The target is a thioredoxin-like fold domain-containing protein from the Terrabacteria group.

Target sequence: MGLFGKKKETIQVGMSAPEVSDARVKILGPGCRKCQALEASVTRALAEMGSAEPIEHVTDYAQIAAYSVMSTPALVIDGAVVSSGTVLDVEEVKTLLRQKLQAPK

Starting antibody Fv, numbered sequentially along each chain: VH: QVQLQQSGPELVKPGVSVKISCKASGYTFTSNNIYWVKQRPGQGLEWIGWILLNNGLTKYNEKFKGKATLTADTSSSTASMQLSSLTSEDSAVYFCARFNLLGRSYWGQGTSVTVSS VL: DIVLTQSPASLAVSLGQRATISCRASESLSWDGDNFLNWYQQKPGQPPKLLIYRASNLESGIPARFSGSGSRTDFTLTINPVEADDVATYYCQQNLDGPLTFGSGTKLEIK

The two are predicted to dock like this:
């Protein structure tokens, strides 16, 4: 942990993620090219669905390890890992988002 | 104590399909993928694809699209792989495995498939 | 996909001597001060067995004569001293970036 961890999350892509994060949608990974591609898919999926859900970027691998993923990039929705070790396209992300965001948290 | 128990060996004729099962028991990593690996005799490890047990999401090595179909039954903690239109090239040992980011892995015992003409 | 190149493809070592196996990654496996390269031993008819995780950490129950070193793209598995039980094929594997990939393997024999 560390107060400076908030800045680590913004280093990845410069997204306006909240400083105090309880985001329903999280991307786990070091900020590599595949992580950026997944972020682009998620951003577009949210926009096409008319959702304003923020995306939190988790880049500390010790924190990521707590999610029991096999590798990165990974997508988390409402605390559940919905993909790991792959880049999803926009329609795949929409499907996963509809499944989770229809129910109140 | 995580265990992956695979179904028994298969001896089959060319052109048929076979289904291999992989049952997880013990401590369950529901957010982790079941990875499938092919190994021909004396050869290296070739990944086939993976399936995420909690939602059925799959990804395949392009080489195995159309050959392998991965499914999962979360109520029984069982992943399955169907191999279709078998040829002698499909004769191999097939492993299921689970991995985590910290480097640990858990492997099934392997399932031998022999395609004889 | 990250390609792992192992060398040598096979090697013969006398009992009691040192074996050194090399693995080179097509991209850096370094993340946050750790390296996401693992080493496995496989004997015929068995699944791969984890020896070393994250480049240099010895798996529980593995003898201390196995060690791993290296960083970024260049990694080494060392077996010292080699014992008869070490006859096997050794694989490196990366888990930084999906899909998970393996090296082509190195067969170790006793001469």
């Amino acid at each position: 942990m560390g107060l400076f961890g908030k800045k680590k999350e913004t280093i990845q892509v410069g997204m306006s993620a909240p400083e105090v994060s309880d985001a329903r949608v999280k991307i786990l990974g070091p900020g590599c090219r595949k992580c950026q591609a997944l972020e682009a898919s998620v951003t577009r999926a949210l926009a096409e669905m008319g959702s304003a859900e923020p995306i939190e970027h988790v880049t500390d691998y010790a924190q990521i390890a707590a999610y029991s993923v096999m590798s990165t990039p990974a997508l988390v929705i409402d605390g559940a890992v919905v993909s790991s070790g792959t880049v999803l396209d926009v329609e795949e992300v929409k499907t996963l988002l509809r499944q989770k965001l229809q129910a109140p948290k | 104590q995580v265990q992956l128990q695979q179904s028994g060996p298969e001896l089959v004729k060319p052109g048929v399909s076979v289904k291999i099962s992989c049952k997880a028991s013990g401590y369950t990593f529901t957010s982790n993928n079941i990875y499938w690996v092919k190994q021909r005799p004396g050869q290296g490890l070739e990944w086939i694809g993976w399936i995420l047990l909690n939602n059925g999401l799959t990804k395949y090595n392009e080489k195995f699209k159309g050959k392998a179909t991965l499914t999962a039954d979360t109520s029984s903690s069982t992943a399955s792989m169907q191999l279709s239109s078998l040829t002698s090239e499909d004769s191999a040992v097939y492993f299921c495995a689970r991995f985590n980011l910290l480097g640990r892995s858990y492997w099934g015992q392997g399932t031998s498939v022999t395609v004889s003409s | 996909d990250i390609v792992l190149t192992q060398s040598p493809a096979s090697l013969a070592v006398s009992l009691g001597q040192r074996a050194t196996i090399s693995c080179r990654a097509s991209e850096s496996l370094s993340w946050d001060g750790d390296n996401f390269l693992n080493w496995y031993q496989q004997k015929p008819g068995q699944p791969p067995k984890l020896l070393i995780y994250r480049a240099s950490n010895l798996e529980s129950g593995i003898p201390a004569r196995f060690s791993g070193s290296g960083s970024r793209t260049d990694f080494t598995l060392t077996i010292n001293p080699v014992e008869a039980d070490d006859v096997a094929t050794y694989y490196c594997q990366q888990n930084l970036d999906g899909p998970l990939t393996f090296g082509s393997g190195t067969k170790l024999e006793i001469k």

Nothing here has been measured in a lab, so every structure and every outcome is a computed prediction.

The first round tries light-chain G98H, which is predicted to be detrimental for binding. The glycine, in CDR-L3, uses its backbone to hydrogen bond with target K34 and with the backbone of target T72. With histidine there, the complex can no longer be modelled with confidence. My reading is that the loop lies too close to the target to accommodate a ring, or needs a conformation that favors glycine. The starting sequence remains the working design.

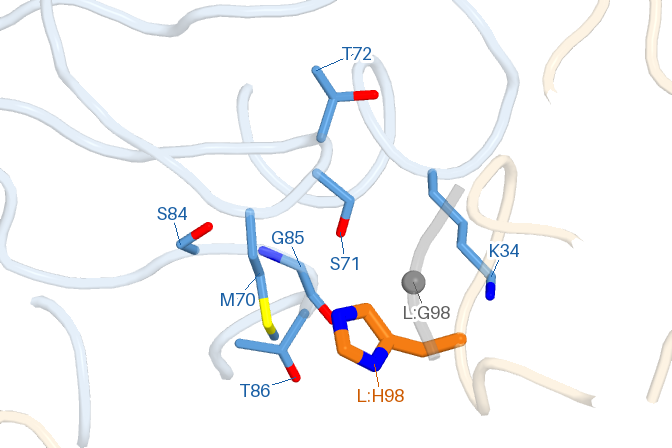
Light-chain G98H laid onto the earlier design's pose near target K34, S71 and T72, with the old side chain gray, the new one orange and target residues blue. Here and below, any dashes link polar atoms that lie close in one sampled model; the text goes by what most predictions agree on, which may be fewer bonds.

Next is light-chain D32E, which is expected to strengthen the complex. This CDR-L1 aspartate rests against target Y61, near the like charge of target D60. Glutamate keeps both features and adds a hydrogen bond to the Y61 backbone. Since the charge is unchanged, the extra reach may be what helps. D32E goes into the working design.

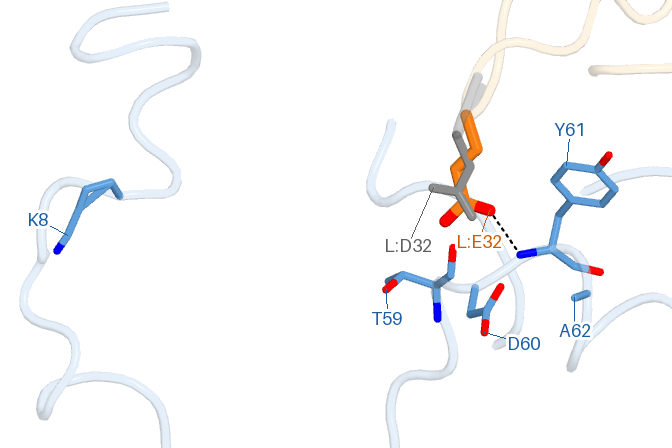
Light-chain D32E beside target T59, D60 and Y61.

I'd call light-chain D97Q a predicted winner. The CDR-L3 aspartate lies against target K34 and forms a salt bridge with it, while glutamine keeps the contact and gives up the charge pairing. The contacts don't explain why that is better, though exposed salt bridges often contribute little once the cost of shedding water is paid. The working design now carries D32E + D97Q in the light chain.

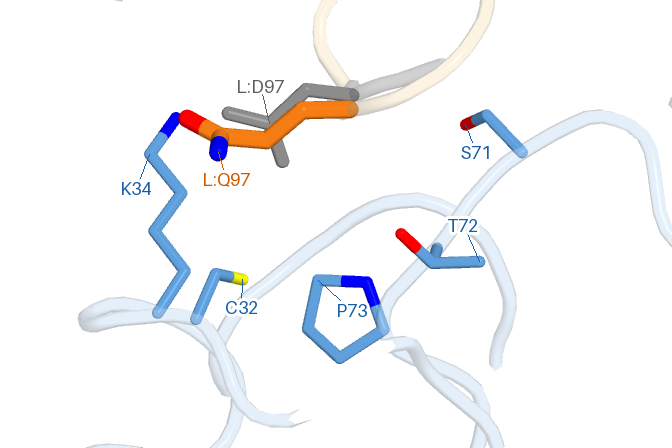
Light-chain D97Q with target C32, K34, S71 and T72.

For binding, light-chain D34Y comes out neutral in the prediction. The CDR-L1 aspartate both touches target Y61 and hydrogen bonds to it. Tyrosine keeps only the packing, and heavy-chain L101 picks up a contact with Y61 as well. Either the hydrogen bond matters little or the new packing offsets its loss. The working design keeps D34.

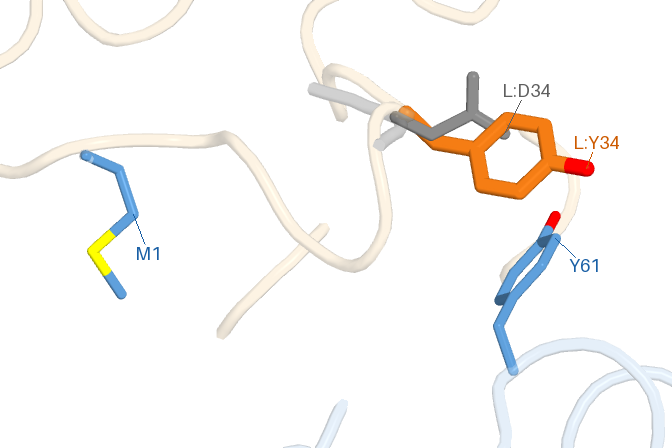
Light-chain D34Y next to target Y61 and M1.

Heavy-chain L101K is expected to weaken the complex severely. This CDR-H3 leucine sits against target I64 and V69, and its backbone hydrogen bonds to the backbone of V69. The lysine variant yields no reliable binding geometry. Putting a charged amine against those hydrophobic side chains is probably too costly, and the leucine stays.

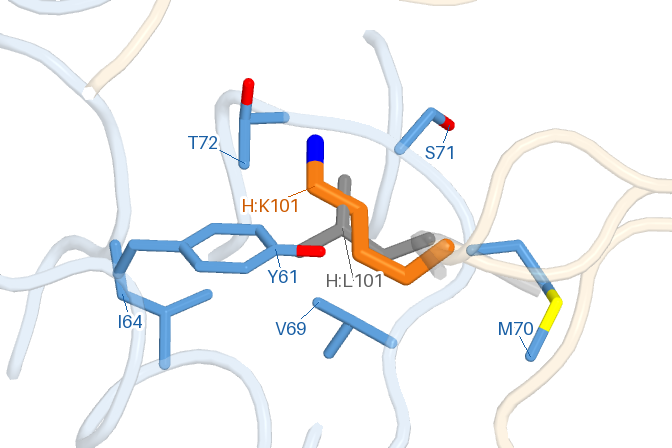
Heavy-chain L101K among target Y61, I64, V69 and M70.

I'd call light-chain W31F a big loser in the modelling. The CDR-L1 tryptophan spreads across target G29, P30, Y61, I64 and T72 and hydrogen bonds to the backbone of target T59. Phenylalanine still reaches P30, Y61 and I64, but loses G29, T72 and the hydrogen bond. Light-chain D34 also stops packing against Y61. Being aromatic is apparently not enough here, as the site seems to use both the breadth of the indole and its NH donor. W31 is retained.

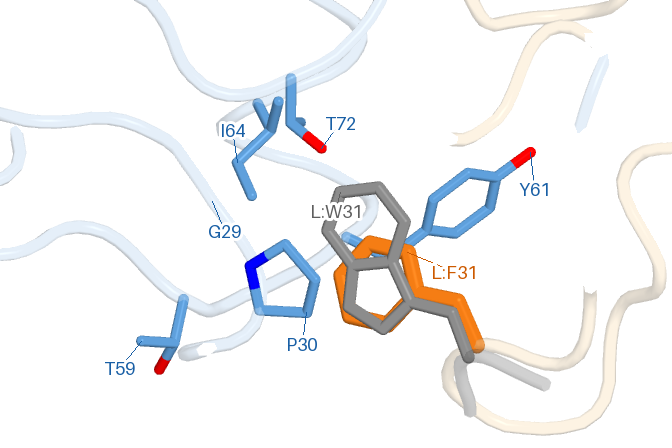
Light-chain W31F with target G29, P30, T59, Y61, I64 and T72.

At the same position, light-chain W31M is predicted to be highly detrimental. In place of the tryptophan's broad contact from target P30 to I64, there is now no trustworthy model of the complex. Methionine is hydrophobic and flexible, but has neither a flat ring nor a donor for the target T59 backbone. That fits the interpretation of the phenylalanine result, and the working design again keeps tryptophan.

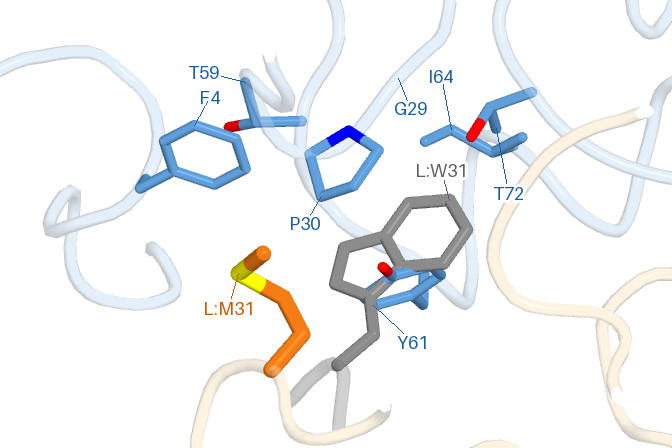
Light-chain W31M with target P30, T59, Y61 and I64.

Heavy-chain W50V is expected to weaken the complex. In the working design this CDR-H2 tryptophan covers target M70, S84 and T86, whereas valine reaches only M70. Heavy-chain L101 gains a contact with M70, but that does not make up the difference. A small side chain likely cannot span the distance from the methionine to the stretch around target S84, so W50 stays.

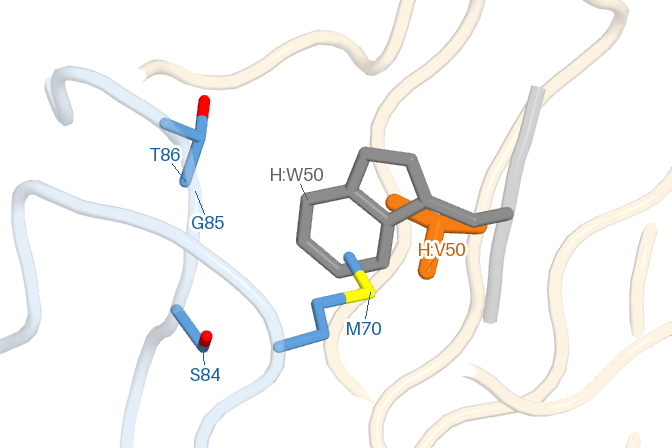
Heavy-chain W50V facing target M70, S84, G85 and T86.

I'd call heavy-chain N33I a major predicted loss. The CDR-H1 asparagine lies against target M70, and in the starting model it also hydrogen bonds to the backbone of target S84. Isoleucine might look like a good partner for methionine, yet the variant cannot be placed on the target with any certainty. Its branched shape may fit poorly, or the spot may need a polar group facing S84. The replacement is dropped.

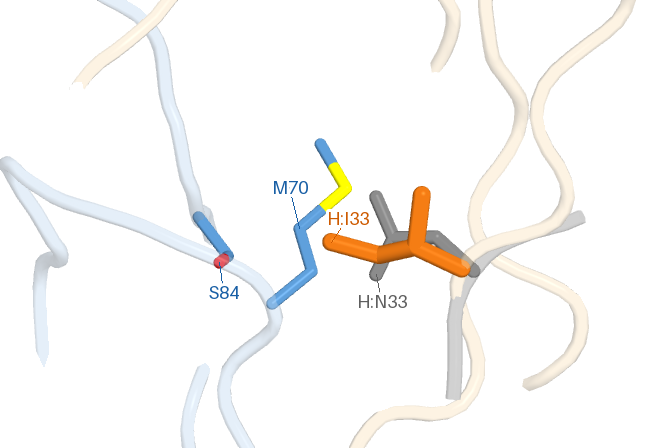
Heavy-chain N33I laid onto the earlier design's pose near target M70 and S84.

For binding, light-chain G98R is strongly detrimental by prediction. The glycine backbone at this stage hydrogen bonds with target K34, S71 and T72, and arginine leaves no dependable model of the complex. As with histidine, a large side chain seems incompatible with the close approach of CDR-L3. The working design keeps glycine.

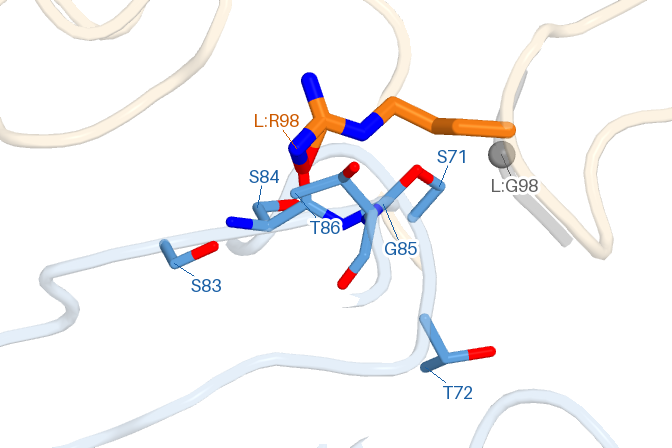
Light-chain G98R near target S71, T72, S84 and T86.

Light-chain L96Q is expected to weaken the complex. This CDR-L3 leucine engages target T72 through backbone hydrogen bonding. Glutamine keeps some of that but loses the backbone-to-backbone link, and heavy-chain L101 loses its packing against target V69. The effect looks indirect: leucine may help hold the loop in a shape that presents its backbone well. L96 is kept.

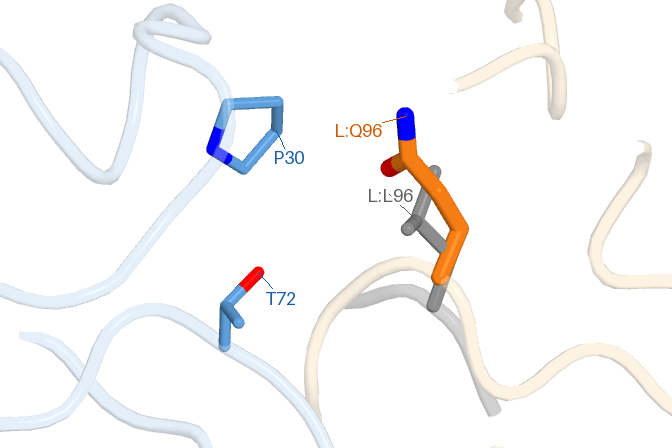
Light-chain L96Q beside target P30 and T72.

I'd call light-chain E32R neutral for predicted binding. The glutamate now leans on target D60 and Y61, and its earlier hydrogen bond to the Y61 backbone is absent from the current model. Arginine touches the same residues and removes the like-charge pairing with D60, but forms no salt bridge. Since reversing the charge changes so little, length may matter more than charge here, which would also fit the gain over aspartate. E32 remains in the working design.

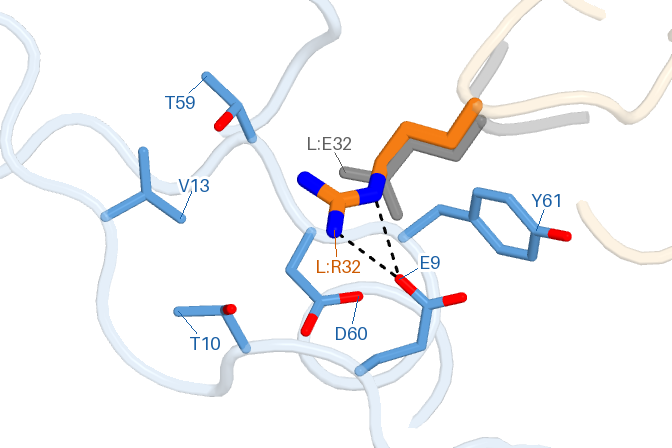
Light-chain E32R near target T59, D60 and Y61.

Heavy-chain L101I is neutral for binding in the prediction. Leucine contacts target I64 and V69, while isoleucine shifts to target A65, V69, M70 and S71 and preserves the backbone hydrogen bond with V69. Taken with the lysine result, this suggests that the site needs an aliphatic side chain but tolerates different branching. Touching more residues brings no advantage in itself, and leucine stays.

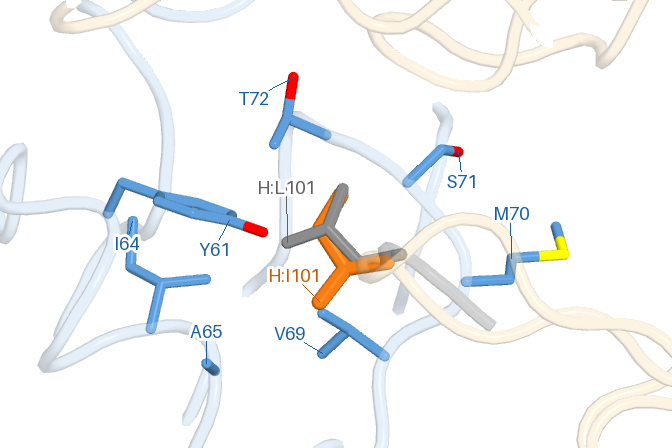
Heavy-chain L101I among target I64, A65, V69, M70 and S71.

Heavy-chain F99E is expected to weaken the complex drastically. The CDR-H3 phenylalanine only grazes target M70, yet with glutamate no convincing bound arrangement emerges. So slight a contact doesn't explain the loss. The ring may support CDR-H3 and its neighbors from within, or a charge may be poorly tolerated in that spot. The working design retains F99.

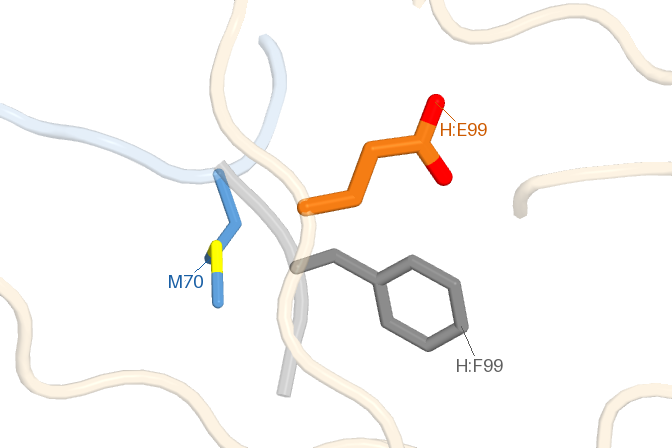
Heavy-chain F99E near target M70.

I'd call light-chain D34N a draw for modelled binding. Like tyrosine earlier, asparagine stays against target Y61 without the aspartate's hydrogen bond, and heavy-chain L101 gains a contact with Y61. Light-chain E32 also loses its packing against target D60. Neither the charge nor the hydrogen bond at position 34 appears essential, but with nothing gained, D34 stays.

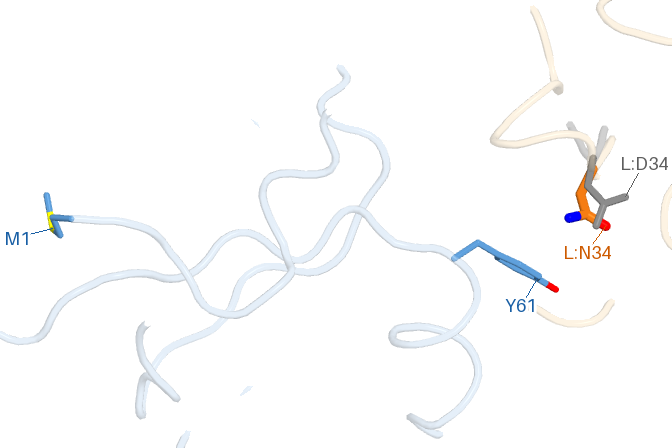
Light-chain D34N next to target Y61 and M1.

For binding, heavy-chain N33D is predicted to be beneficial. Aspartate keeps the asparagine's contact with target M70 and makes a hydrogen bond to target S84, which the asparagine lacks in the working design. Nearby, heavy-chain S31 settles against target V69 and M70, and heavy-chain W50 reaches target G85. In exchange, heavy-chain N54 loses its hydrogen bond to the target V81 backbone, and light-chain E32 loses contact with target D60. Alongside the isoleucine result, this suggests that a compact polar acceptor suits the position. N33D joins the working design.

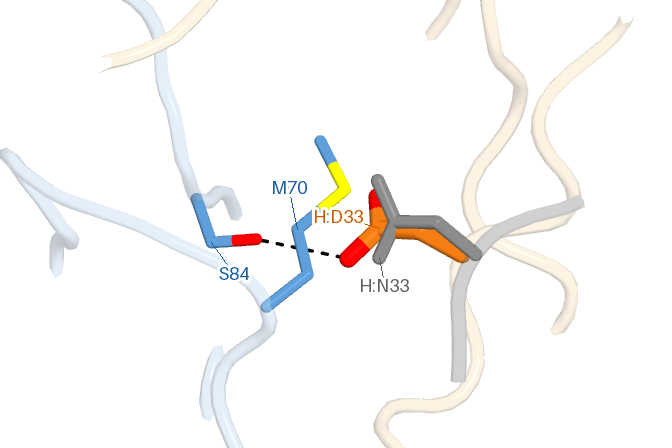
Heavy-chain N33D with target M70 and S84.

The best design overall combines light-chain D32E + D97Q with heavy-chain N33D. It is predicted to bind far better than the start, and its interface is modelled with confidence. In that model, light-chain Q97 hydrogen bonds to target K34, which also forms a salt bridge with light-chain framework residue D1.

Final design: VH: QVQLQQSGPELVKPGVSVKISCKASGYTFTSNDIYWVKQRPGQGLEWIGWILLNNGLTKYNEKFKGKATLTADTSSSTASMQLSSLTSEDSAVYFCARFNLLGRSYWGQGTSVTVSS VL: DIVLTQSPASLAVSLGQRATISCRASESLSWEGDNFLNWYQQKPGQPPKLLIYRASNLESGIPARFSGSGSRTDFTLTINPVEADDVATYYCQQNLQGPLTFGSGTKLEIK

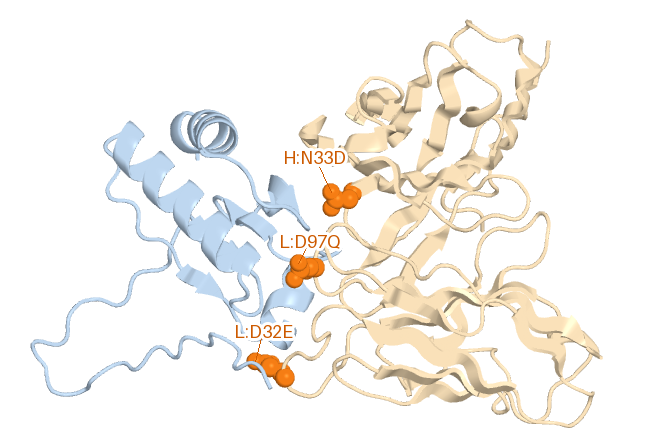
The whole final complex, with the target pale blue, the binder pale orange and the side chains that differ from the start as orange spheres.

For this target, the predictions favor tryptophan at light-chain 31, covering the target surface around P30, Y61 and I64 and bonding to the T59 backbone. They favor leucine or isoleucine at heavy-chain 101 against target V69. Around target M70 and S84, they prefer tryptophan at heavy-chain 50, phenylalanine at heavy-chain 99 and a small polar residue at heavy-chain 33, with aspartate the best of those tried. CDR-L3 meets target S71 and T72 largely through its backbone, and does best with light-chain L96, Q97 and G98. Light-chain 32 and 34 are more forgiving: glutamate or arginine serves at 32, and aspartate, asparagine or tyrosine at 34.

The changes to avoid, going by the predictions, are shrinking either tryptophan, adding bulk at light-chain 98, putting glutamine at light-chain 96 or isoleucine at heavy-chain 33, and introducing charge at heavy-chain 99 or 101.